The target is the Tol-Pal system-associated acyl-CoA thioesterase from Burkholderiales.

Target sequence: MTVVPPRSLRSLPPEGAAAPSGGRAAPGAFQLPVRVYWEDTDAGGIVFYANYLKFFERARTEWLRAAGVEQQRLREDTGLMFVVADTQLRYLAPARLDDLLTITVEPQPAGRASLAVRQRALRGDTLLAEGEIRIGCVRAQDLKPQRLPDTVQAAISAATTP

Starting minibinder sequence: SPVTFSEIIELLLAVARENPPLSPRGLEAAAEEIRRRYGEQFDAEVRIHSESPYNLDFELRIRRLDLAD

The predicted pose of the binder on its target:
Amino acid sequence: MTVVPPRSLRSLPPEGAAAPSGGRAAPGAFQLPVRVYWEDTDAGGIVFYANYLKFFERARTEWLRAAGVEQQRLREDTGLMFVVADTQLRYLAPARLDDLLTITVEPQPAGRASLAVRQRALRGDTLLAEGEIRIGCVRAQDLKPQRLPDTVQAAISAATTP
Amino acid sequence: SPVTFSEIIELLLAVARENPPLSPRGLEAAAEEIRRRYGEQFDAEVRIHSESPYNLDFELRIRRLDLAD
Repeated sequence: MTVVPPRSLRSLPPEGAAAPSGGRAAPGAFQLPVRVYWEDTDAGGIVFYANYLKFFERARTEWLRAAGVEQQRLREDTGLMFVVADTQLRYLAPARLDDLLTITVEPQPAGRASLAVRQRALRGDTLLAEGEIRIGCVRAQDLKPQRLPDTVQAAISAATTP
Repeated sequence: SPVTFSEIIELLLAVARENPPLSPRGLEAAAEEIRRRYGEQFDAEVRIHSESPYNLDFELRIRRLDLAD
């Protein structure tokens, strides 16, 4: 059976996004393609819930790298690191072996010592999972909150352009 | 030493592997284990909005307790 996709899928919000705002990345949001591998799934090829958190972490790492922020170098140079302070994952639909997911990073307003992002896992236009993550900038030695270095904040702000 | 978020994710995976991946029971069990082992440093909650296979919807929240002001 051959199914020709409707043109509406390319020029209109996806069916998952026909529900308000939930099934589409914001314009200009950072995106990372992630192929689901056997290691990410149970024996039946269904992704374990916790692995969305790993996909989200990967995407945040690449988002920061694209902004010029390498986390190990930051720690070596300044003694600062990022820690997840609060994460909320909403799980809506399964991912399966061989799916190609788009993992998004959408910066949100945050304080001087933190970063906040919304993240989505999408298969095409279908929203599979959504997260809200607050990340603290801390001194690695004792986890005390520290202000983001000006250079880091500038790099992240510049990379967040639509 | 403080527990890292990566250690929390590995605990979630360890518990999840003992349960079906679409079952909220596995996620609830993982949240309980986080609270049992690391309750001084982390809280974990699960909220189930729907368990229907046609409208699956539930949430996991993990908060580090020793980082807030």

All structures and binding effects described here are computed predictions, not measurements.

The binder's Ile62, on its second strand, rests against the target's Thr87 and shares a backbone hydrogen bond with it. What does Ile62Gln do?

The modelled interaction gets much weaker, so the starting sequence remains the working design. The binder shifts, and Gln62 hydrogen-bonds to the backbone of target Val84 while its own backbone pairs with target Ala85. Backbone pairing changes elsewhere along the strand too, which suggests that a nonpolar, beta-branched side chain here helps keep the two proteins' strands in register.

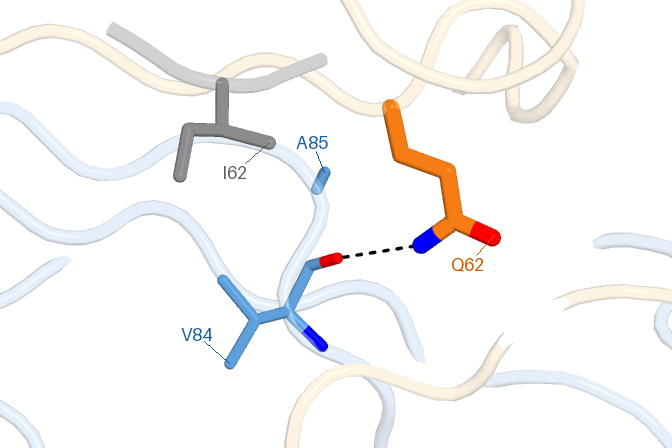
Ile62Gln near target Val84 and Ala85, with the old binder laid onto the new pose, the old side chain in gray, the new one in orange and target residues in blue. Dashes in these pictures mark polar contacts in a single prediction; the text goes by what most predictions agree on, which may be fewer bonds.

In the binder's first helix, Ile9 lies against target Leu53 and Lys54. How does the negatively charged substitution Ile9Glu fare?

Predicted affinity is about the same, and the substitution is not kept. Glu9 still touches target Leu53, but loses the contact with target Lys54 and forms no salt bridge to it. The nonpolar stem of glutamate may supply enough of the packing needed here.

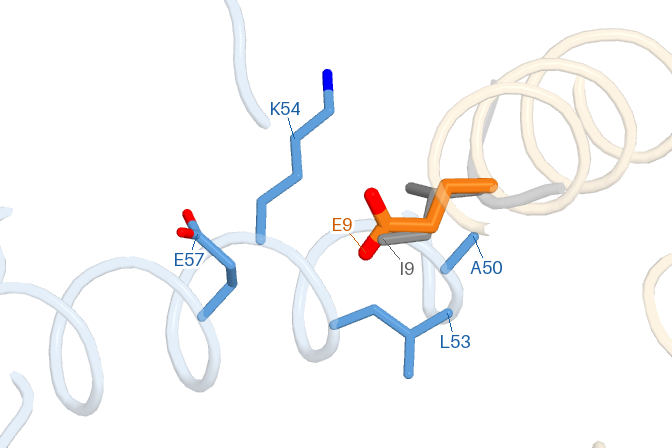
Ile9Glu with target Ala50, Leu53, Lys54 and Glu57.

What if the same isoleucine, beside target Leu53 and Lys54, changes only its branching, through Ile9Leu?

The variant comes out level in the prediction, and Ile9 stays. Leu9 keeps target Leu53 and lets go of Lys54, while the distant binder residue Leu67 picks up contacts with target Arg134 and Val138. The exact shape of isoleucine appears unimportant here.

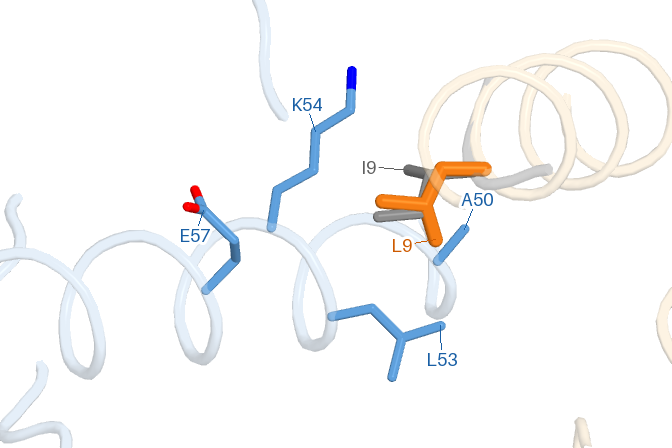
Ile9Leu beside target Ala50, Leu53, Lys54 and Glu57.

Leu22 reaches from a binder loop to the target's Tyr91 and Pro94. What follows from Leu22Ile?

The modelled interaction hardly changes, so the working design keeps leucine. Ile22 only grazes target Tyr49 and Tyr91, and binder Leu56 loses its contact with that Tyr91. A snug fit at position 22 seems dispensable, at least while the side chain remains hydrophobic.

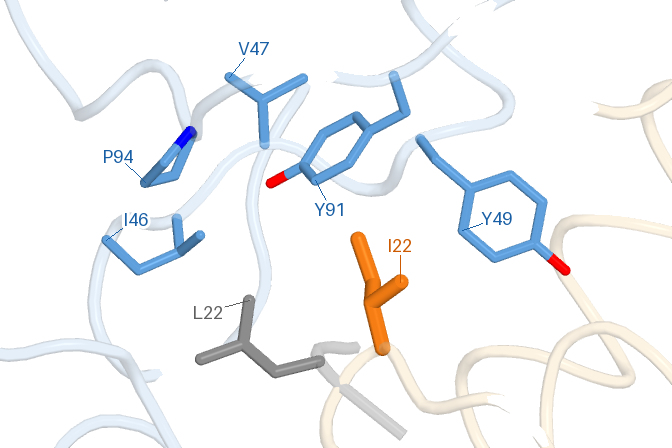
Leu22Ile among target Ile46, Val47, Tyr49, Tyr91 and Pro94.

Its neighbour in the binder loop, Pro21, touches target Asp42 and Ile46. What is the effect of Pro21Val?

Little change in affinity is expected, and proline is retained. Val21 finds no lasting partner on the target, and binder Phe58 loses its contact with target Tyr49. The proline's contacts therefore probably contribute little.

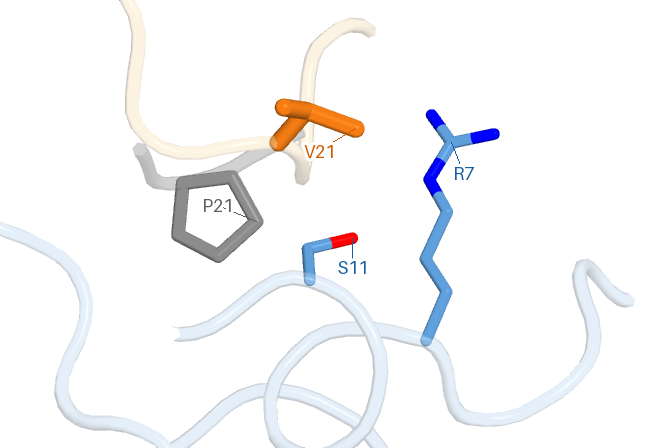
Pro21Val near target Arg7 and Ser11, with the old binder laid onto the new pose.

On the binder's second strand, Leu60 pairs through its backbone with target Leu89. How does Leu60Pro compare with the working design?

It comes out far behind in the prediction and is dropped. Pro60 retains a backbone hydrogen bond with target Leu89 and touches both that residue and target Tyr91, but binder Glu10 loses its salt bridge to target Lys54, and some loop contacts disappear. Proline has no amide hydrogen and restricts the backbone, so it may strain the paired strand despite the added packing.

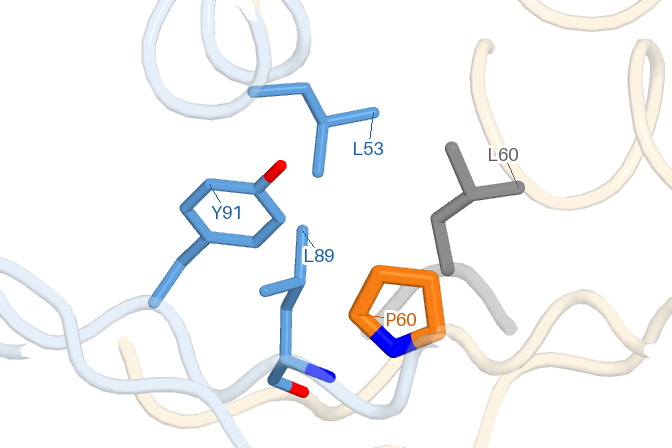
Leu60Pro with target Leu53, Leu89 and Tyr91.

Back in the first helix, what happens when Ile9Tyr puts an aromatic ring where the binder meets target Leu53 and Lys54?

The prediction is essentially unmoved, and tyrosine is not adopted. Tyr9 keeps both neighbours and hydrogen-bonds to target Asn51. Binder Leu67 also gains contacts, while the salt bridge from binder Glu10 to target Lys54 is lost. Gains and losses may cancel, although the results with glutamate and leucine suggest that this position is simply tolerant.

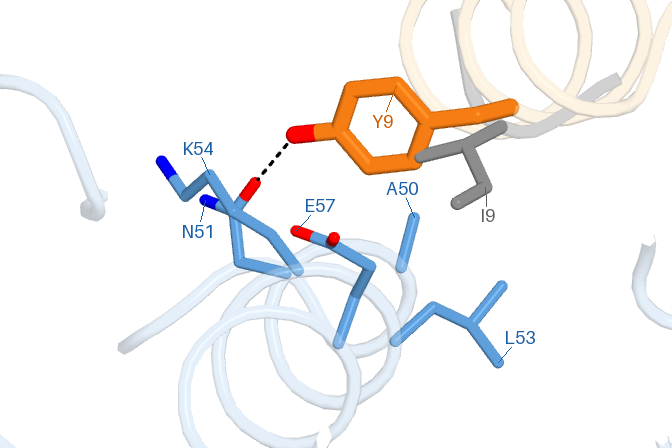
Ile9Tyr alongside target Ala50, Asn51, Leu53, Lys54 and Glu57.

A turn further along that helix, binder Leu12 sits against target Ala50. What comes of Leu12Phe?

This substitution is expected to reduce affinity, so Leu12 stays. The ring meets target Tyr49 in place of Ala50, and binder Ile9 and Pro21 lose contacts. A plausible reading is that phenylalanine is too bulky for the spot leucine occupies and disturbs how the binder sits.

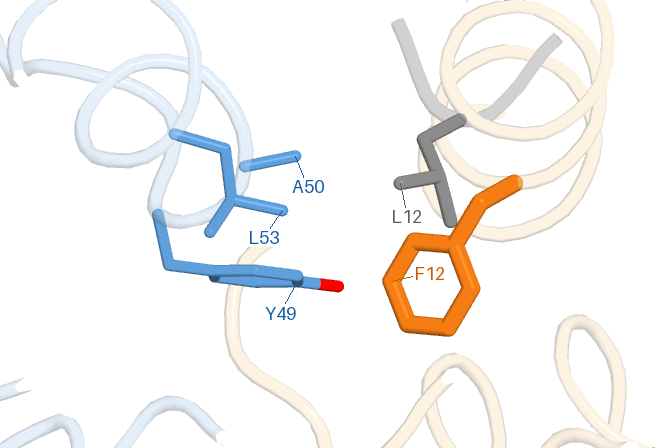
Leu12Phe with target Tyr49, Ala50 and Leu53.

Leu22Val shortens the binder loop residue that touches target Tyr91 and Pro94. Where does this trial land?

It finishes roughly even with the working design in the prediction and is not carried forward. Val22 reaches target Tyr91 but not Pro94, and binder Leu56 comes away from that tyrosine. As with isoleucine, modest hydrophobic contact appears sufficient.

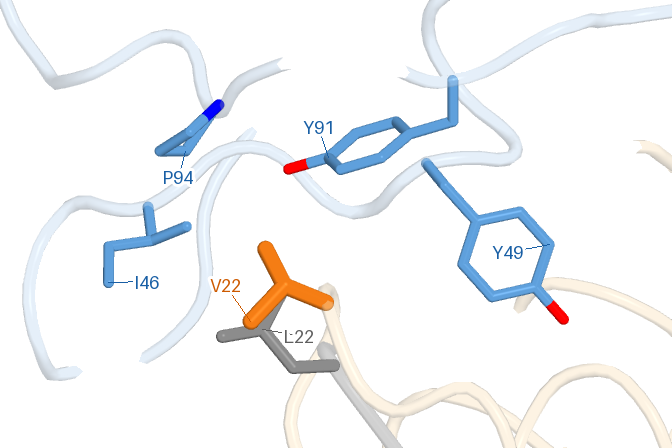
Leu22Val near target Ile46, Tyr49, Tyr91 and Pro94.

How does the binder respond to Leu12Trp, which places an indole ring where leucine meets target Ala50?

The modelled interaction gets weaker, and the substitution is set aside. Trp12 lies against target Tyr49 and hydrogen-bonds to it. Binder Leu22 and Leu60 find new contacts, but those from binder Pro21 to target Ile46, binder Leu22 to target Pro94 and binder Leu56 to target Tyr91 vanish. Both aromatic replacements give up target Ala50, suggesting that fit at this spot matters more than added surface.

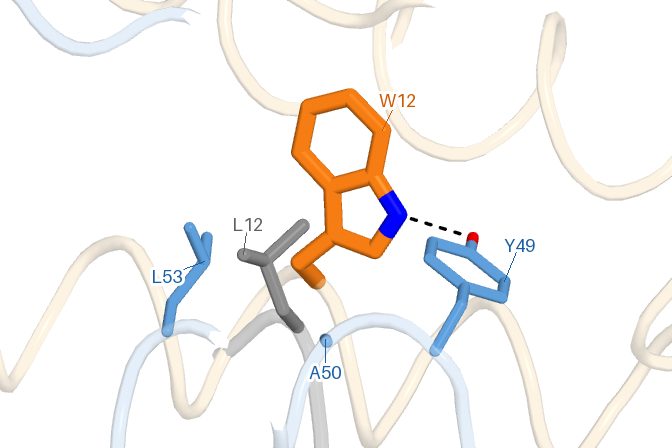
Leu12Trp beside target Tyr49, Ala50 and Leu53.

Early in the first helix, binder Phe5 leans on target Val84 and Thr87. What does the smaller, more polar ring of Phe5His bring?

Expected affinity stays much as it was, and Phe5 is retained. His5 holds on to target Val84 and loses Thr87, so a ring that covers only part of this patch may be enough.

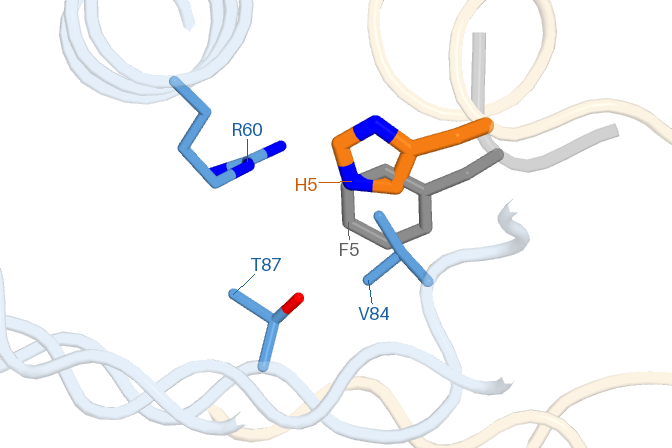
Phe5His with target Arg60, Val84 and Thr87.

Near the start of the second strand, binder Leu56 contacts target Tyr91. What is the result of Leu56Ile?

The variant comes out ahead in the prediction and becomes the working design. Ile56 only brushes target Tyr91 and Leu92, and the binder's Pro21 and Leu22 lose contacts, so the contacts do not explain the gain. One possibility is that beta-branched isoleucine, which favors strand geometry, steadies this end of the strand.

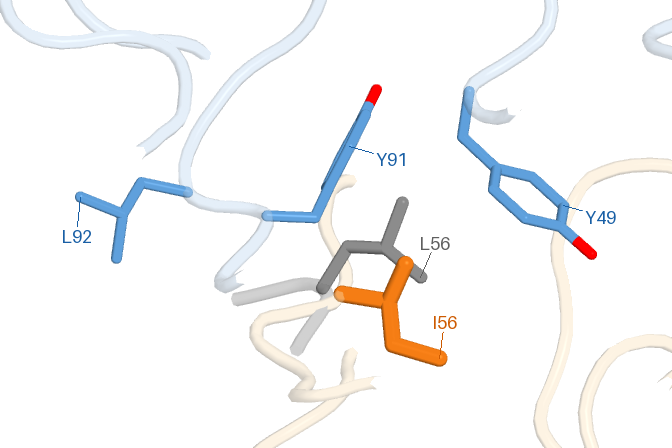
Leu56Ile near target Tyr49, Tyr91 and Leu92.

Next along the strand, binder Asp57 forms a salt bridge with target Arg90. What happens when Asp57Asn removes the charge?

The modelled interaction is about as strong as before, and Asp57 stays. Asn57 loses the bridge and makes only glancing contact with target Tyr91 and Leu92. Binder His49 also parts from target Arg90, while binder Ile9 and Pro21 gain contacts. The bridge may be worth little, as is common when water competes for the charges.

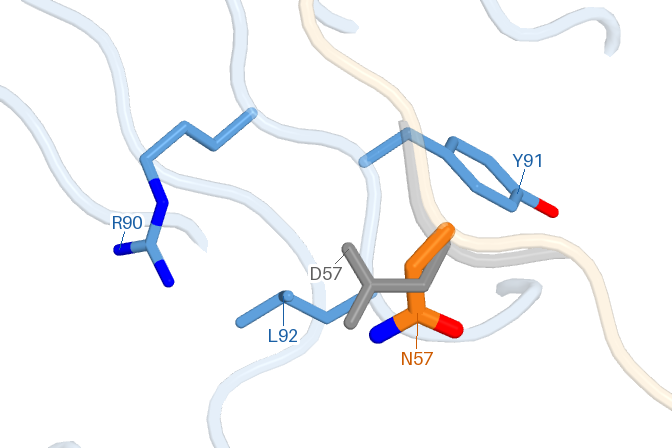
Asp57Asn with target Arg90, Tyr91 and Leu92.

Leu60Lys puts a long, positively charged side chain on the binder residue whose backbone pairs with target Leu89. How does it fare?

It is expected to reduce affinity greatly and is discarded. The prediction yields no reliable placement of the binder, so no new contacts can be described. The likely difficulty is the cost of burying a charge near the target's nonpolar Leu89 or against the binder's own core.

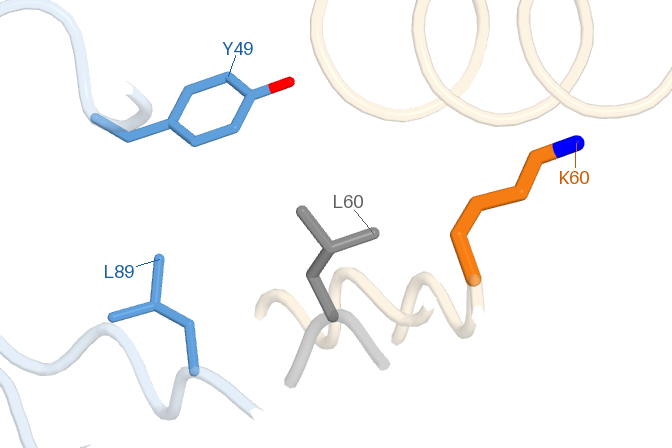
Leu60Lys laid onto the earlier design's pose, with target Tyr49 and Leu89.

Gly26, in the binder's second helix, has no consistent contact with the target. What does adding a methyl group through Gly26Ala do?

The substitution is expected to enhance affinity, and it joins Ile56 in the working design. Ala26 has no regular partner on the target either, though a salt bridge appears elsewhere, between binder Asp69 and target Arg134. Alanine favors a helix much more than glycine does, so the benefit may come from a steadier binder fold.

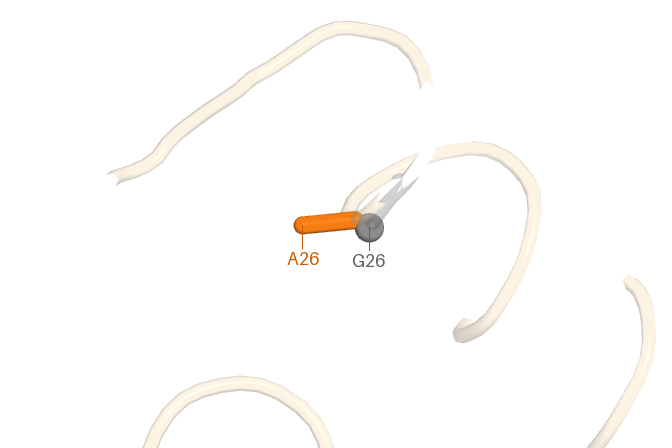
Gly26Ala, with no target residue close enough to be drawn.

Binder Phe58, on the second strand, nestles against target Tyr49 and Tyr91 and pairs with the latter's backbone. What difference does the hydroxyl of Phe58Tyr make?

The variant falls behind in the prediction, so Phe58 stays. Tyr58 keeps its packing and backbone bond with target Tyr91 but loses target Tyr49, as does binder Leu22. Other contacts are both gained and lost, the losses including the hydrogen bond from binder Asn55 to target Leu92. The hydroxyl may be hard to accommodate in this largely nonpolar cluster.

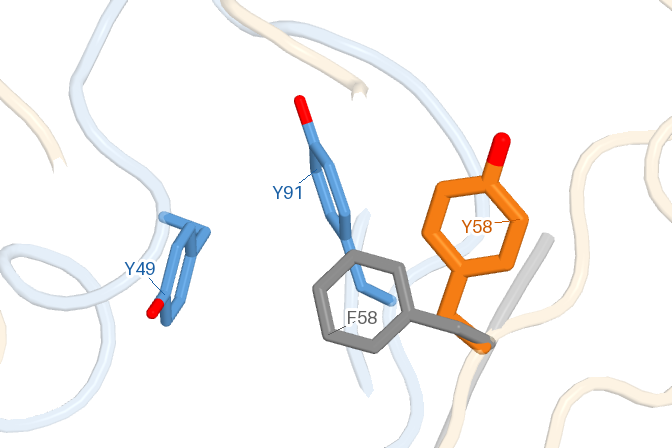
Phe58Tyr with target Tyr49 and Tyr91.

In the working design, the binder's loop residue Leu22 now lies against target Tyr49 and Tyr91. What follows from Leu22Asp?

The modelled interaction becomes far weaker, and leucine is kept. Asp22 makes no sustained contact with the target, and binder His49, Asn55 and Asp69 lose their partners, although binder Ile56 gains target Tyr91. Since isoleucine and valine are tolerated, the probable cause is a short, charged side chain facing aromatic rings that suit a hydrophobic one.

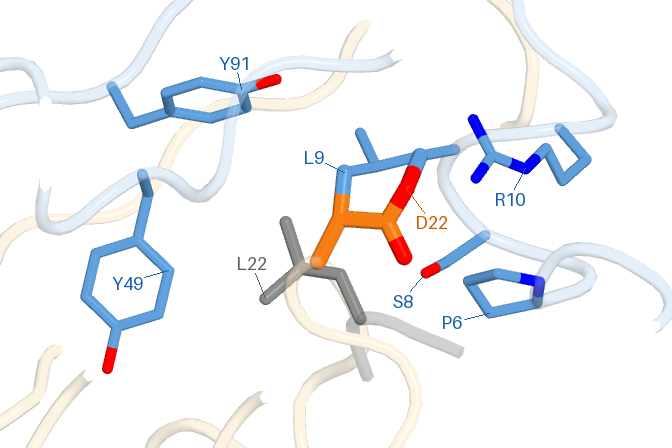
Leu22Asp with target Pro6, Ser8, Leu9, Arg10, Tyr49 and Tyr91.

Binder Ile62 still shares a backbone hydrogen bond with target Thr87. What happens when Ile62Val trims its side chain by one carbon?

No appreciable change in affinity is predicted, and the working design keeps isoleucine. Val62 preserves the same backbone bond. Unlike glutamine, valine is nonpolar and beta-branched, which supports the idea that these properties matter more here than exact size.

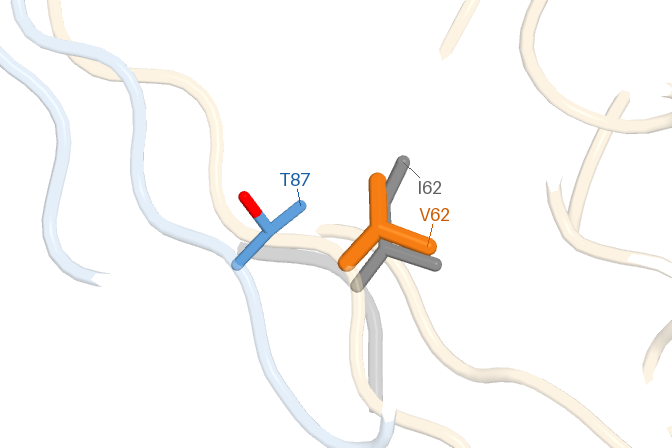
Ile62Val beside target Thr87.

Ile8, in the binder's first helix, has no regular partner on the target. How does the same trimming, Ile8Val, play out?

The two designs come out about level in the prediction, and Ile8 stays. Val8 likewise makes no lasting target contact. Binder Ile9 gains target Ala50, while binder Asp69 loses its salt bridge to target Arg134, hinting that neither the extra carbon nor that bridge is decisive.

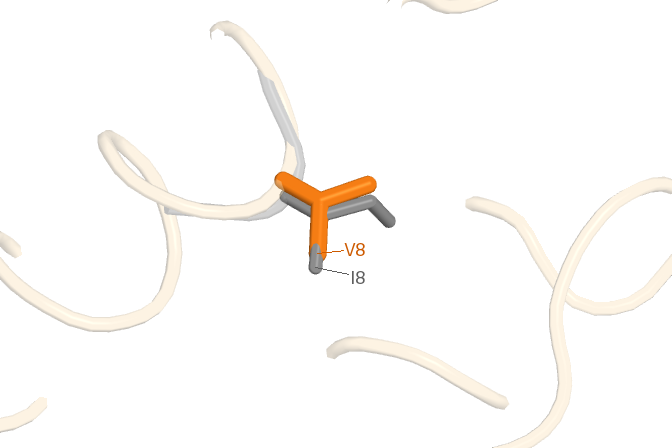
Ile8Val, with no target residue near enough to be shown.

The best design overall carries Gly26Ala and Leu56Ile. It comes out far ahead of the starting design in the prediction, and its interface is modelled with confidence.

Final sequence: SPVTFSEIIELLLAVARENPPLSPRALEAAAEEIRRRYGEQFDAEVRIHSESPYNIDFELRIRRLDLAD

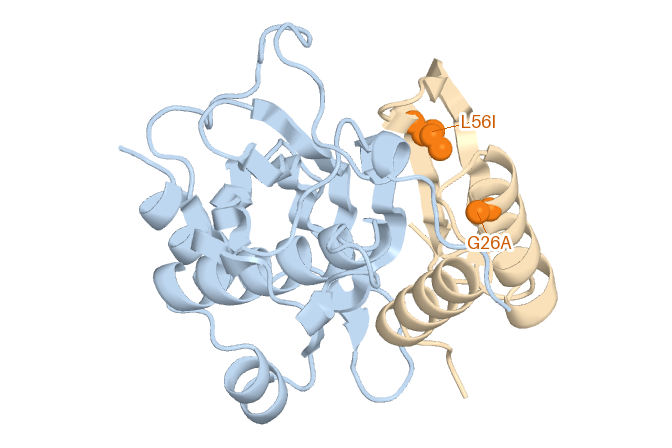
The whole final complex, with the target in pale blue, the binder in pale orange and the side chains from Gly26Ala and Leu56Ile as orange spheres.

Against this target, the predictions favor a binder strand that pairs with the target's strand: binder Phe58, Leu60, Ile62 and Arg64 bond through their backbones to target Tyr91, Leu89, Thr87 and Ala85, respectively. Among the residues tried, the preference is for phenylalanine at 58, leucine at 60 and isoleucine or valine at 62. Beside the strand, the predictions favor leucine at binder position 12, against target Ala50, and an aliphatic side chain at binder position 22, by target Tyr49 and Tyr91. They also favor isoleucine at 56 and alanine at 26, which probably support the binder's own strand and helix.

Binder positions 5, 8, 9, 21 and 57 accept the substitutions tried with no clear predicted gain. The changes the predictions argue against are bulky aromatic rings at 12, a negative charge at 22, a ring hydroxyl at 58, proline or lysine at 60, and glutamine at 62.